# Reading a minibinder's interface with CheY

Target, the chemotaxis response regulator CheY from Alteromonadaceae: MDKLRPILVVDDVEAICTFICTVLQGNGYVHVDTAHDSAEVMSRVCRIDYQLILMDIKLPKVDGLELLSILHDEIPDAKIVMCSADTSEETVNLAYEIGAVGFLEKPVTPMSLLSLMERL

Starting minibinder: SAAEKIIEVADIVAEYLEENLKEEDGKYYVVLSDEYKEALKKAGVSEEEIEEFEDLGSKFPDKEEFINEYYVAVILLVMERFEEEEEEEEEEQ

The predicted pose of the binder on its target:
Amino acid sequence: MDKLRPILVVDDVEAICTFICTVLQGNGYVHVDTAHDSAEVMSRVCRIDYQLILMDIKLPKVDGLELLSILHDEIPDAKIVMCSADTSEETVNLAYEIGAVGFLEKPVTPMSLLSLMERL
Amino acid sequence: SAAEKIIEVADIVAEYLEENLKEEDGKYYVVLSDEYKEALKKAGVSEEEIEEFEDLGSKFPDKEEFINEYYVAVILLVMERFEEEEEEEEEEQ
């Protein structure tokens, strides 16, 4: 991933967003934004062309897979990675069918996150 | 830097997470081995924080909640202190 291009981290728990930002910024990613719900996601993506969106499947008031579908249709150039405690084959396959390019099992660790960043 | 310390602690906790979760008579709790306590201390975690890591590990009612929430909870304990220490060092300089 390009360290100068923007990344969006989406999770309703502010502490998780802060932790992921800390890992990314500590590894040279200079522009990391956060969003805590679908309204914030839409506000962010209207203003900034993100190279990568890391998005929790569990979000308040909306299914993260539904939001993935909307974003894939509206900003097809952005890479979207889903984060979830549910790693069932059904859930993982559905995320990839909709358009996700990666999947992270929660808890997201520095090792798993940085390994993903290298593969993208 | 605070970010480097936070990342180092997060890696140690991740290696440790499931191996030190104990179950006895349907109850879950955490016991940190001496080896992992020493790794945490070398990474800058205080003795008081290590005790809180174990105490927090006994407050999650089931294994799924523990796996999903404990990791972040213990990282948050040290994150604020590492950031405060970095700010204080900058002010003294």

The target site combines a largely nonpolar helical surface (Ala15, Ile16, Thr18, Phe19, Thr22, Val23, Pro110), strand residue Glu105, and loop residues including Val13, Lys58, Ala85, Lys106, Pro107 and Thr109. The binder meets it with helices 1 and 4.

All structures and outcomes here come from computation, and none is a laboratory measurement. Each trial makes swaps in the template, the best binder so far, and is compared with it.

## The edge of helix 4

Trial 1. What does E64S do in helix 4?

Result: It is predicted to boost binding and joins the template. Neither glutamate nor serine touches the target consistently here, so contacts do not explain the gain.

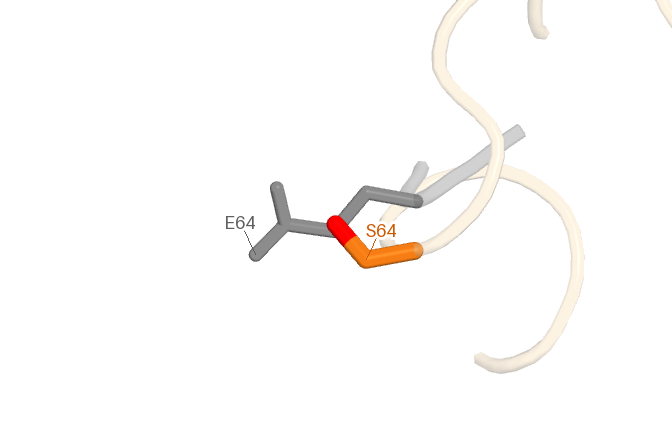
E64S, with no target residue close enough to draw; close-ups show old side chains in gray, new ones in orange and target residues in blue. Only one of the repeated predictions is pictured each time, with dashes for its possible hydrogen bonds; only those that persist from model to model count as bonds in the text.

## Around target Phe19 and Pro110

Trial 2. How does I7L/D11M/Y71F fare?

Result: The calculation strongly disfavors it, and the template stays. In the template, binder Ile7 rests on target Val23 and Pro110, Asp11 on Pro110, and Tyr71 on Phe19, Pro107 and Thr109. The variant has no reliable placement, and any of the swaps could be responsible.

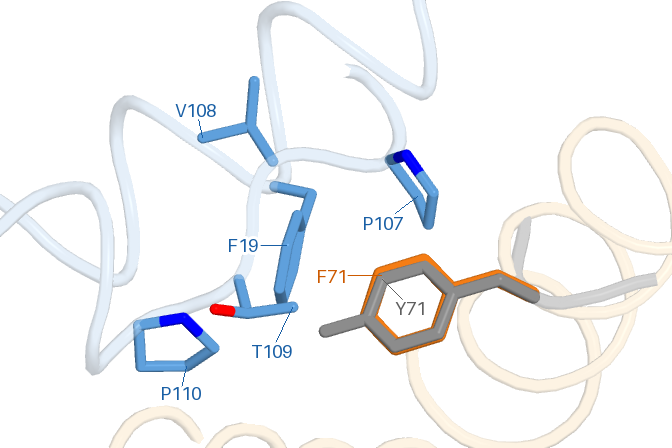
Y71F, laid onto the earlier design's pose, beside target Phe19, Pro107 and Thr109.

Trial 3. What about I7V/Y71R/E83T?

Result: This is expected to be a much weaker binder and is dropped. The model cannot settle its position. Binder Ile7 shrinks, and Glu83 only grazes target Thr18 and Thr22 to begin with. Replacing the binder's Tyr71 ring with a charge beside target Phe19 is a plausible cause, though not isolated.

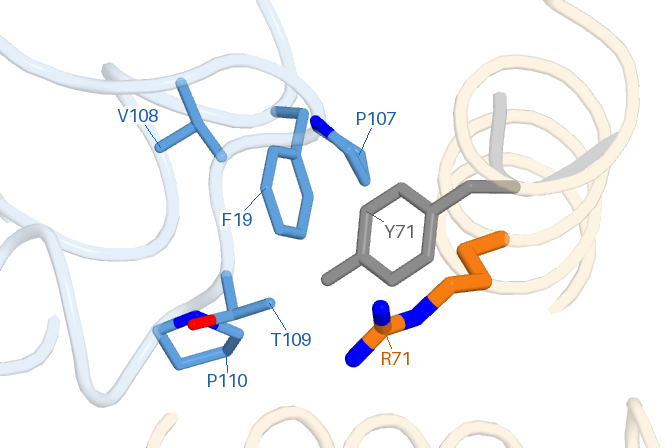
Y71R with target Phe19, Pro107 and Thr109.

Trial 4. What follows from A10L in helix 1?

Result: By the model, the variant is far less likely to bind, so alanine stays. Binder Ala10 fits against target Phe19 and Pro110, while leucine yields no dependable arrangement. The space probably holds little more than a methyl group.

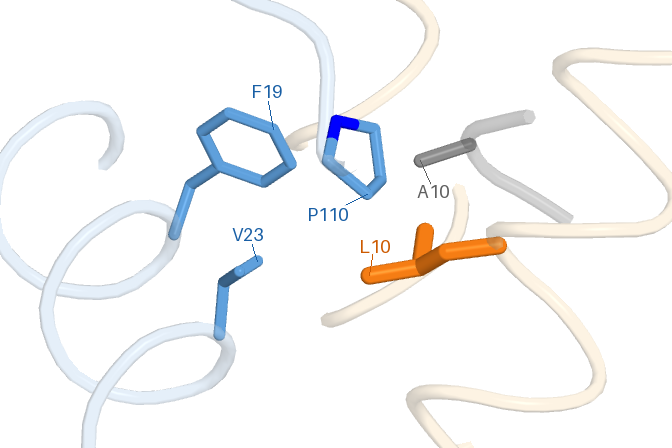
A10L with target Phe19, Val23 and Pro110.

Trial 5. How does I7T/A14V/L76F compare?

Result: It is predicted to diminish binding sharply and is set aside. The swaps make binder position 7 more polar and enlarge Ala14 and Leu76, which lie against target Thr109 and Ala15 respectively. Lost nonpolar packing or crowding could explain why no convincing complex emerges.

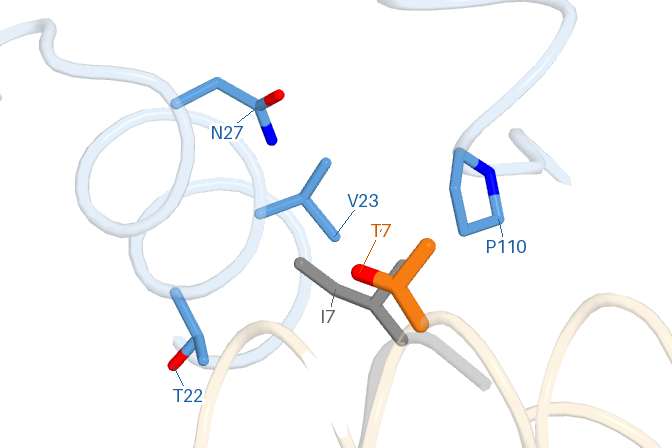
I7T with target Thr22, Val23 and Pro110.

Trial 6. What happens with D11T/L76Y?

Result: The pair is heavily disfavored by the calculation and discarded. Binder Asp11 normally meets target Pro110, and Leu76 meets Ala15, but the variant's docking is uncertain. As in trial 5, a ring at position 76 may be too bulky, though the other swap could equally matter.

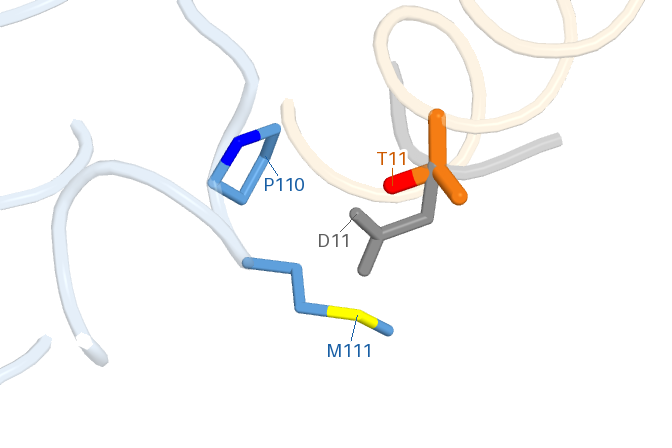
D11T with target Pro110 and Met111.

Trial 7. What does Y71F/V72T do in helix 4?

Result: The variant is expected to be a stronger binder and becomes the template. Binder Phe71 keeps tyrosine's contacts with target Phe19, Pro107 and Thr109, and Thr72, shaped much like valine, stays on Ile16. These unchanged partners do not explain the gain. The tyrosine hydroxyl appears dispensable, shifting suspicion in trial 2 toward I7L or D11M.

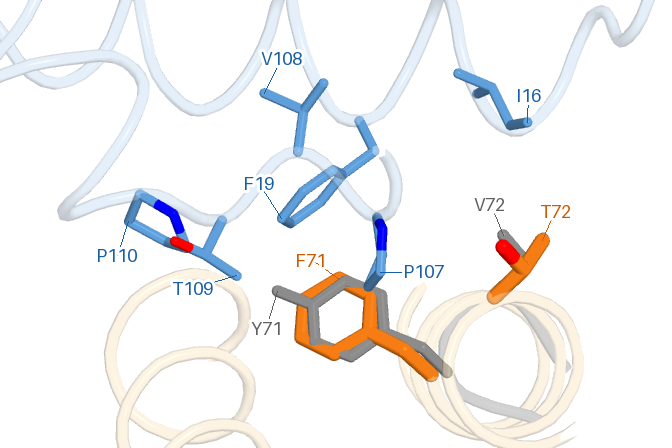
Y71F/V72T with target Ile16, Phe19, Pro107 and Thr109.

## Helix 4 and the target's loops

Trial 8. How does I67R/M79V fare?

Result: The calculation favors it, and both swaps are kept. Binder position 67 trades packing on target Pro107 for a salt bridge, a pairing of opposite charges, with Glu105. The shorter Val79 keeps target Thr18 but leaves Ala15 and Phe19. Binder Ile7, Asn68 and Ile75 newly reach target Thr22, Ala85 and Ala15 respectively. The helices may seat better, but neither swap can be credited alone.

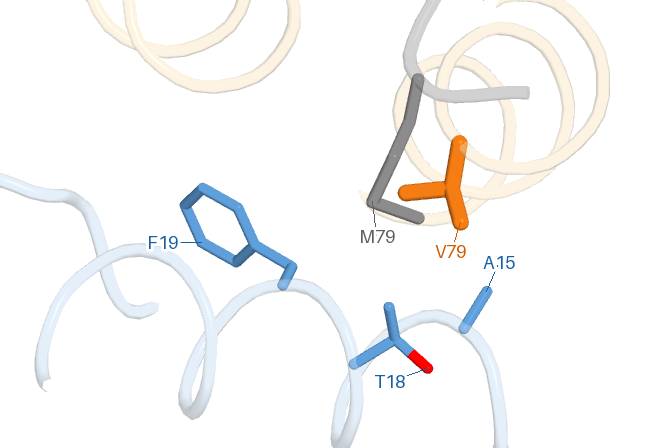
M79V with target Ala15, Thr18 and Phe19.

Trial 9. What is the effect of E65Y?

Result: Predicted binding is about the same, so the template stands. Binder Glu65 has no consistent partner, whereas tyrosine lies against target Ala85 and Asp86. Extra contact at the rim evidently need not help.

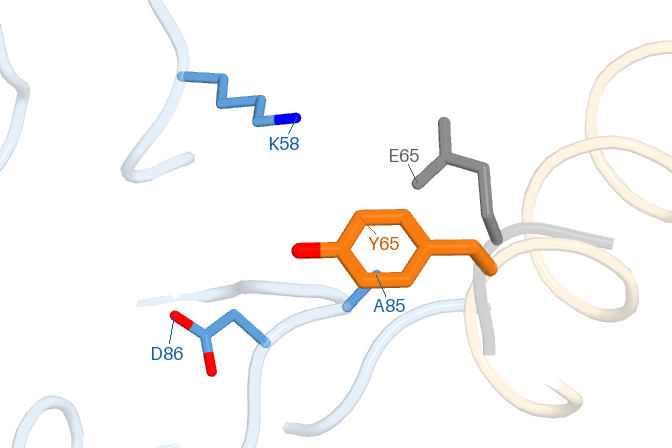
E65Y with target Lys58, Ala85 and Asp86.

Trial 10. What does N68D change?

Result: The calculation has no clear preference, and asparagine stays. Binder Asn68 touches target Ala85, Lys106 and Pro107; aspartate keeps only Lys106, adding a salt bridge to it. Binder Glu65 pairs with target Lys58 and Val79 regains Ala15, but Arg67 loses its bridge to Glu105 and Phe71 leaves Thr109. Gains and losses may cancel.

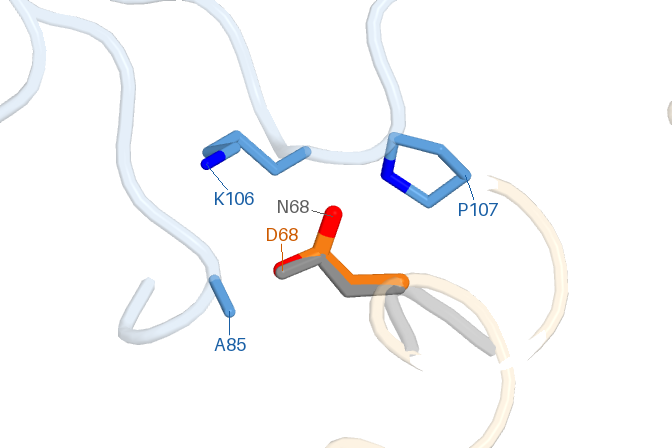
N68D with target Ala85, Lys106 and Pro107.

## Across both helices

Trial 11. How does D11E/I75M/E90L compare?

Result: This variant is more likely to bind, by the model, and becomes the template. Binder Glu11 stays on target Pro110, Met75 keeps Ile16 and Phe19 while leaving Ala15, and position 90 still has no lasting contact. Binder Phe71 exchanges target Thr109 for Ile16, Thr72 gains Val13, and Val79 gains Ala15. Flexible methionine may let its neighbors settle, although its share is unknown.

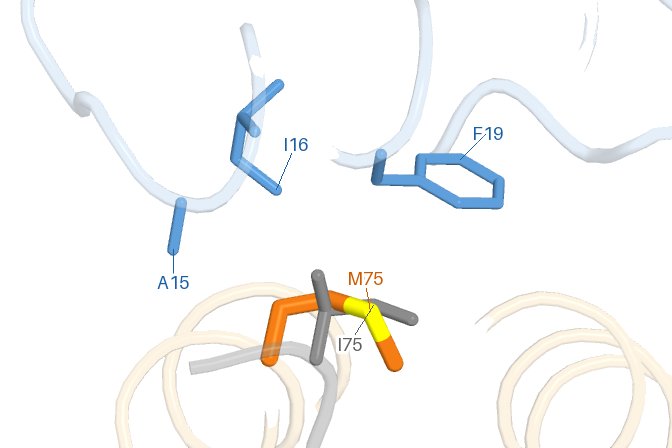
I75M with target Ala15, Ile16 and Phe19.

Trial 12. What comes of I7V/V30I/N68D?

Result: It is expected to bind about as well and is not adopted. Binder position 7 shifts from target Thr22 and Val23 to Pro110, while loop position 30 stays off the interface. Binder Asp68 bridges to target Lys106 as Arg67 moves from Glu105 to Pro107. Valine's tolerance here suggests I7V was not the main problem in trial 3.

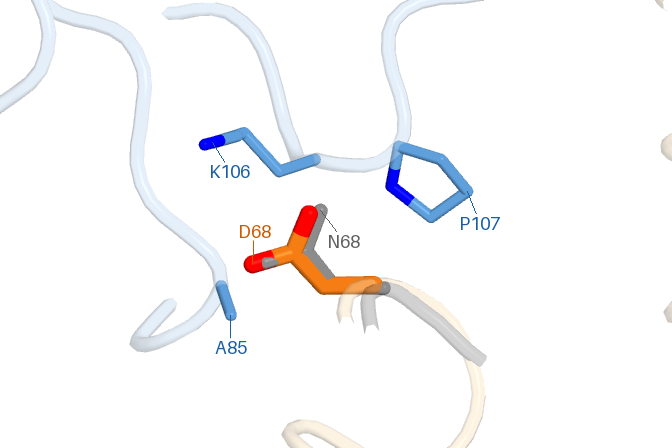
N68D in trial 12, with target Ala85, Lys106 and Pro107.

Trial 13. And N68D/L76E/F82L?

Result: The model sees little difference, so the template is unchanged. Binder Asp68 pairs with target Lys106 but leaves Ala85, Arg67 adds Pro107, and position 82 remains without a steady partner. Binder Glu76 touches target Val13 and Ala15 as leucine does, suggesting this position is exposed enough to accept a charge.

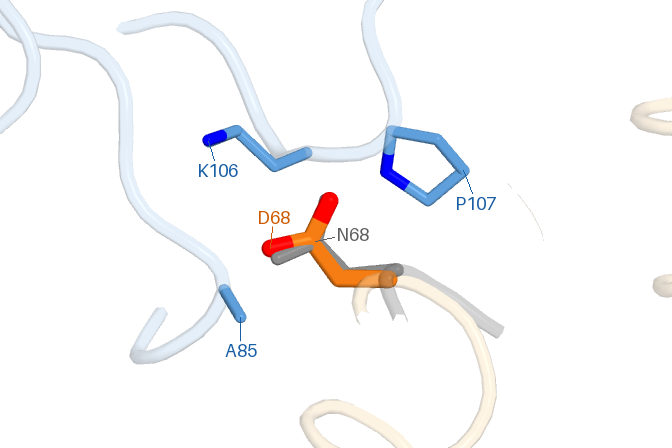
N68D in trial 13, with target Ala85, Lys106 and Pro107.

Trial 14. What does I6V/A10W/N68W do?

Result: It is predicted to diminish binding greatly and is not kept. In the template, binder Ile6 and Ala10 share target Phe19, and Asn68 meets Ala85 and Lys106. The variant finds no trustworthy fit. Given A10L, tryptophan probably overfills position 10, though the other swaps may contribute.

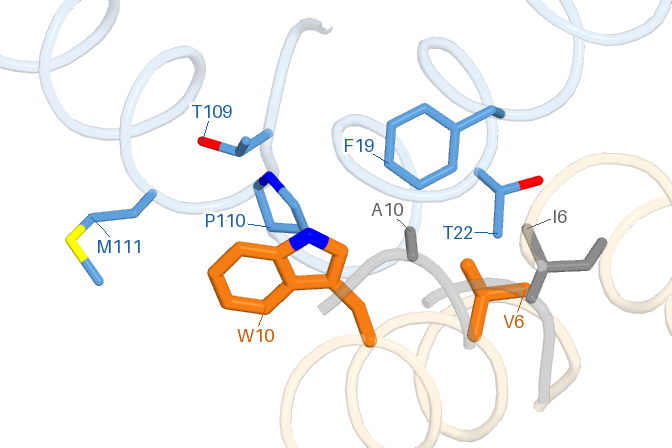
A10W/I6V with target Phe19, Thr22 and Pro110.

## Near target Glu105 and Pro107

Trial 15. What does the charge reversal R67E do?

Result: Predicted binding hardly changes, and arginine stays. The binder's salt bridge to target Glu105 gives way to a nearby like charge and packing on Pro107. The bridge therefore seems inessential, a reason not to credit it for trial 8.

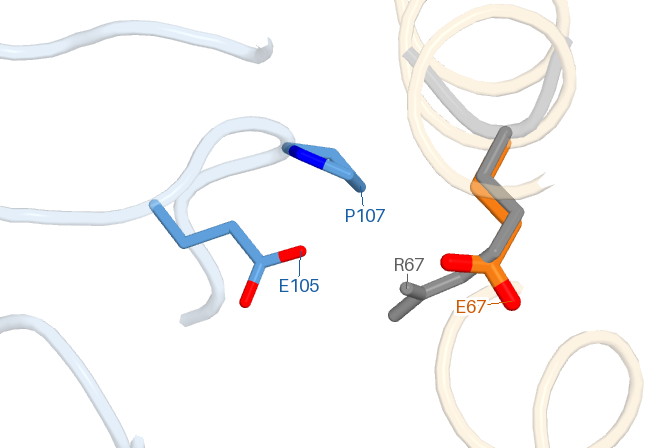
R67E with target Glu105 and Pro107.

Trial 16. How does E65D/N68D fare?

Result: It is neither favored nor disfavored by the calculation, and the template holds. Binder Asp65 bridges to target Lys58, which Glu65 only brushes, and Asp68 bridges to Lys106. Binder Arg67 again trades target Glu105 for Pro107. Water probably competes with these rim charge pairs, limiting their value.

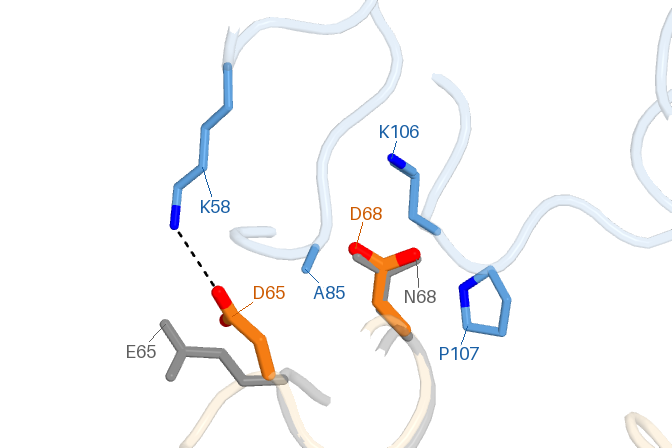
N68D/E65D with target Lys58, Ala85 and Lys106.

Trial 17. What happens with R67Q/F71K?

Result: The variant is far less likely to bind, by the model, and is dropped. It removes binder Arg67's link to target Glu105 and the Phe71 ring that covers Ile16, Phe19 and Pro107, leaving no credible complex. Since position 67 tolerates charge reversal, lysine in this nonpolar patch is the likelier cause.

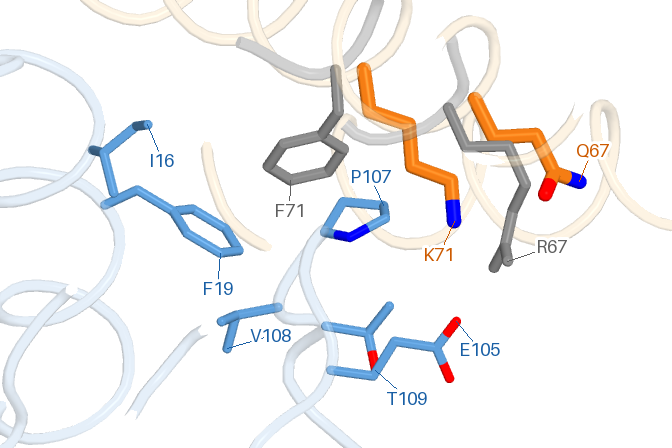
F71K/R67Q with target Ile16, Phe19, Glu105 and Pro107.

## What CheY wants from a binder

The best design comes from trial 11 and carries D11E/E64S/I67R/Y71F/V72T/I75M/M79V/E90L. It is expected to be a much stronger binder than the start, with a confidently modelled interface in which binder Ser64 now hydrogen-bonds to target Glu105.

Final sequence: SAAEKIIEVAEIVAEYLEENLKEEDGKYYVVLSDEYKEALKKAGVSEEEIEEFEDLGSKFPDKSEFRNEYFTAVMLLVVERFEEEEEEELEEQ

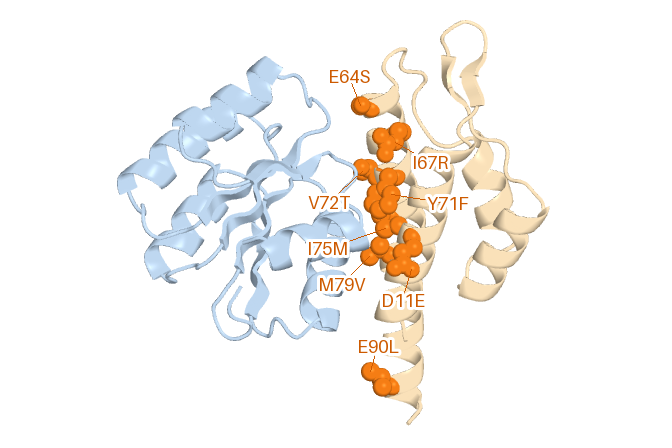
The final complex, with the target pale blue, the binder pale orange and side chains that differ from the start as orange spheres.

The predictions favor close nonpolar packing around target Phe19, supplied by binder Ile6, Ala10, Phe71 and Met75. Position 10 should stay small, position 71 aromatic, and position 75 aliphatic or methionine. Around them, the calculation favors isoleucine or valine at binder position 7, an acidic residue at 11, alanine at 14, and compact Thr72 and Val79 against the target's helical surface, although these were tested only in combinations.

At the rim, serine is favored over glutamate at binder position 64. Positions 65, 67 and 68 accept varied side chains, and extra salt bridges from 65 and 68 bring no predicted gain.

The clearest thing to avoid is bulk at binder position 10. Positive charge at 71 and aromatic rings at 76 also look unfavorable, though each appears only alongside other swaps.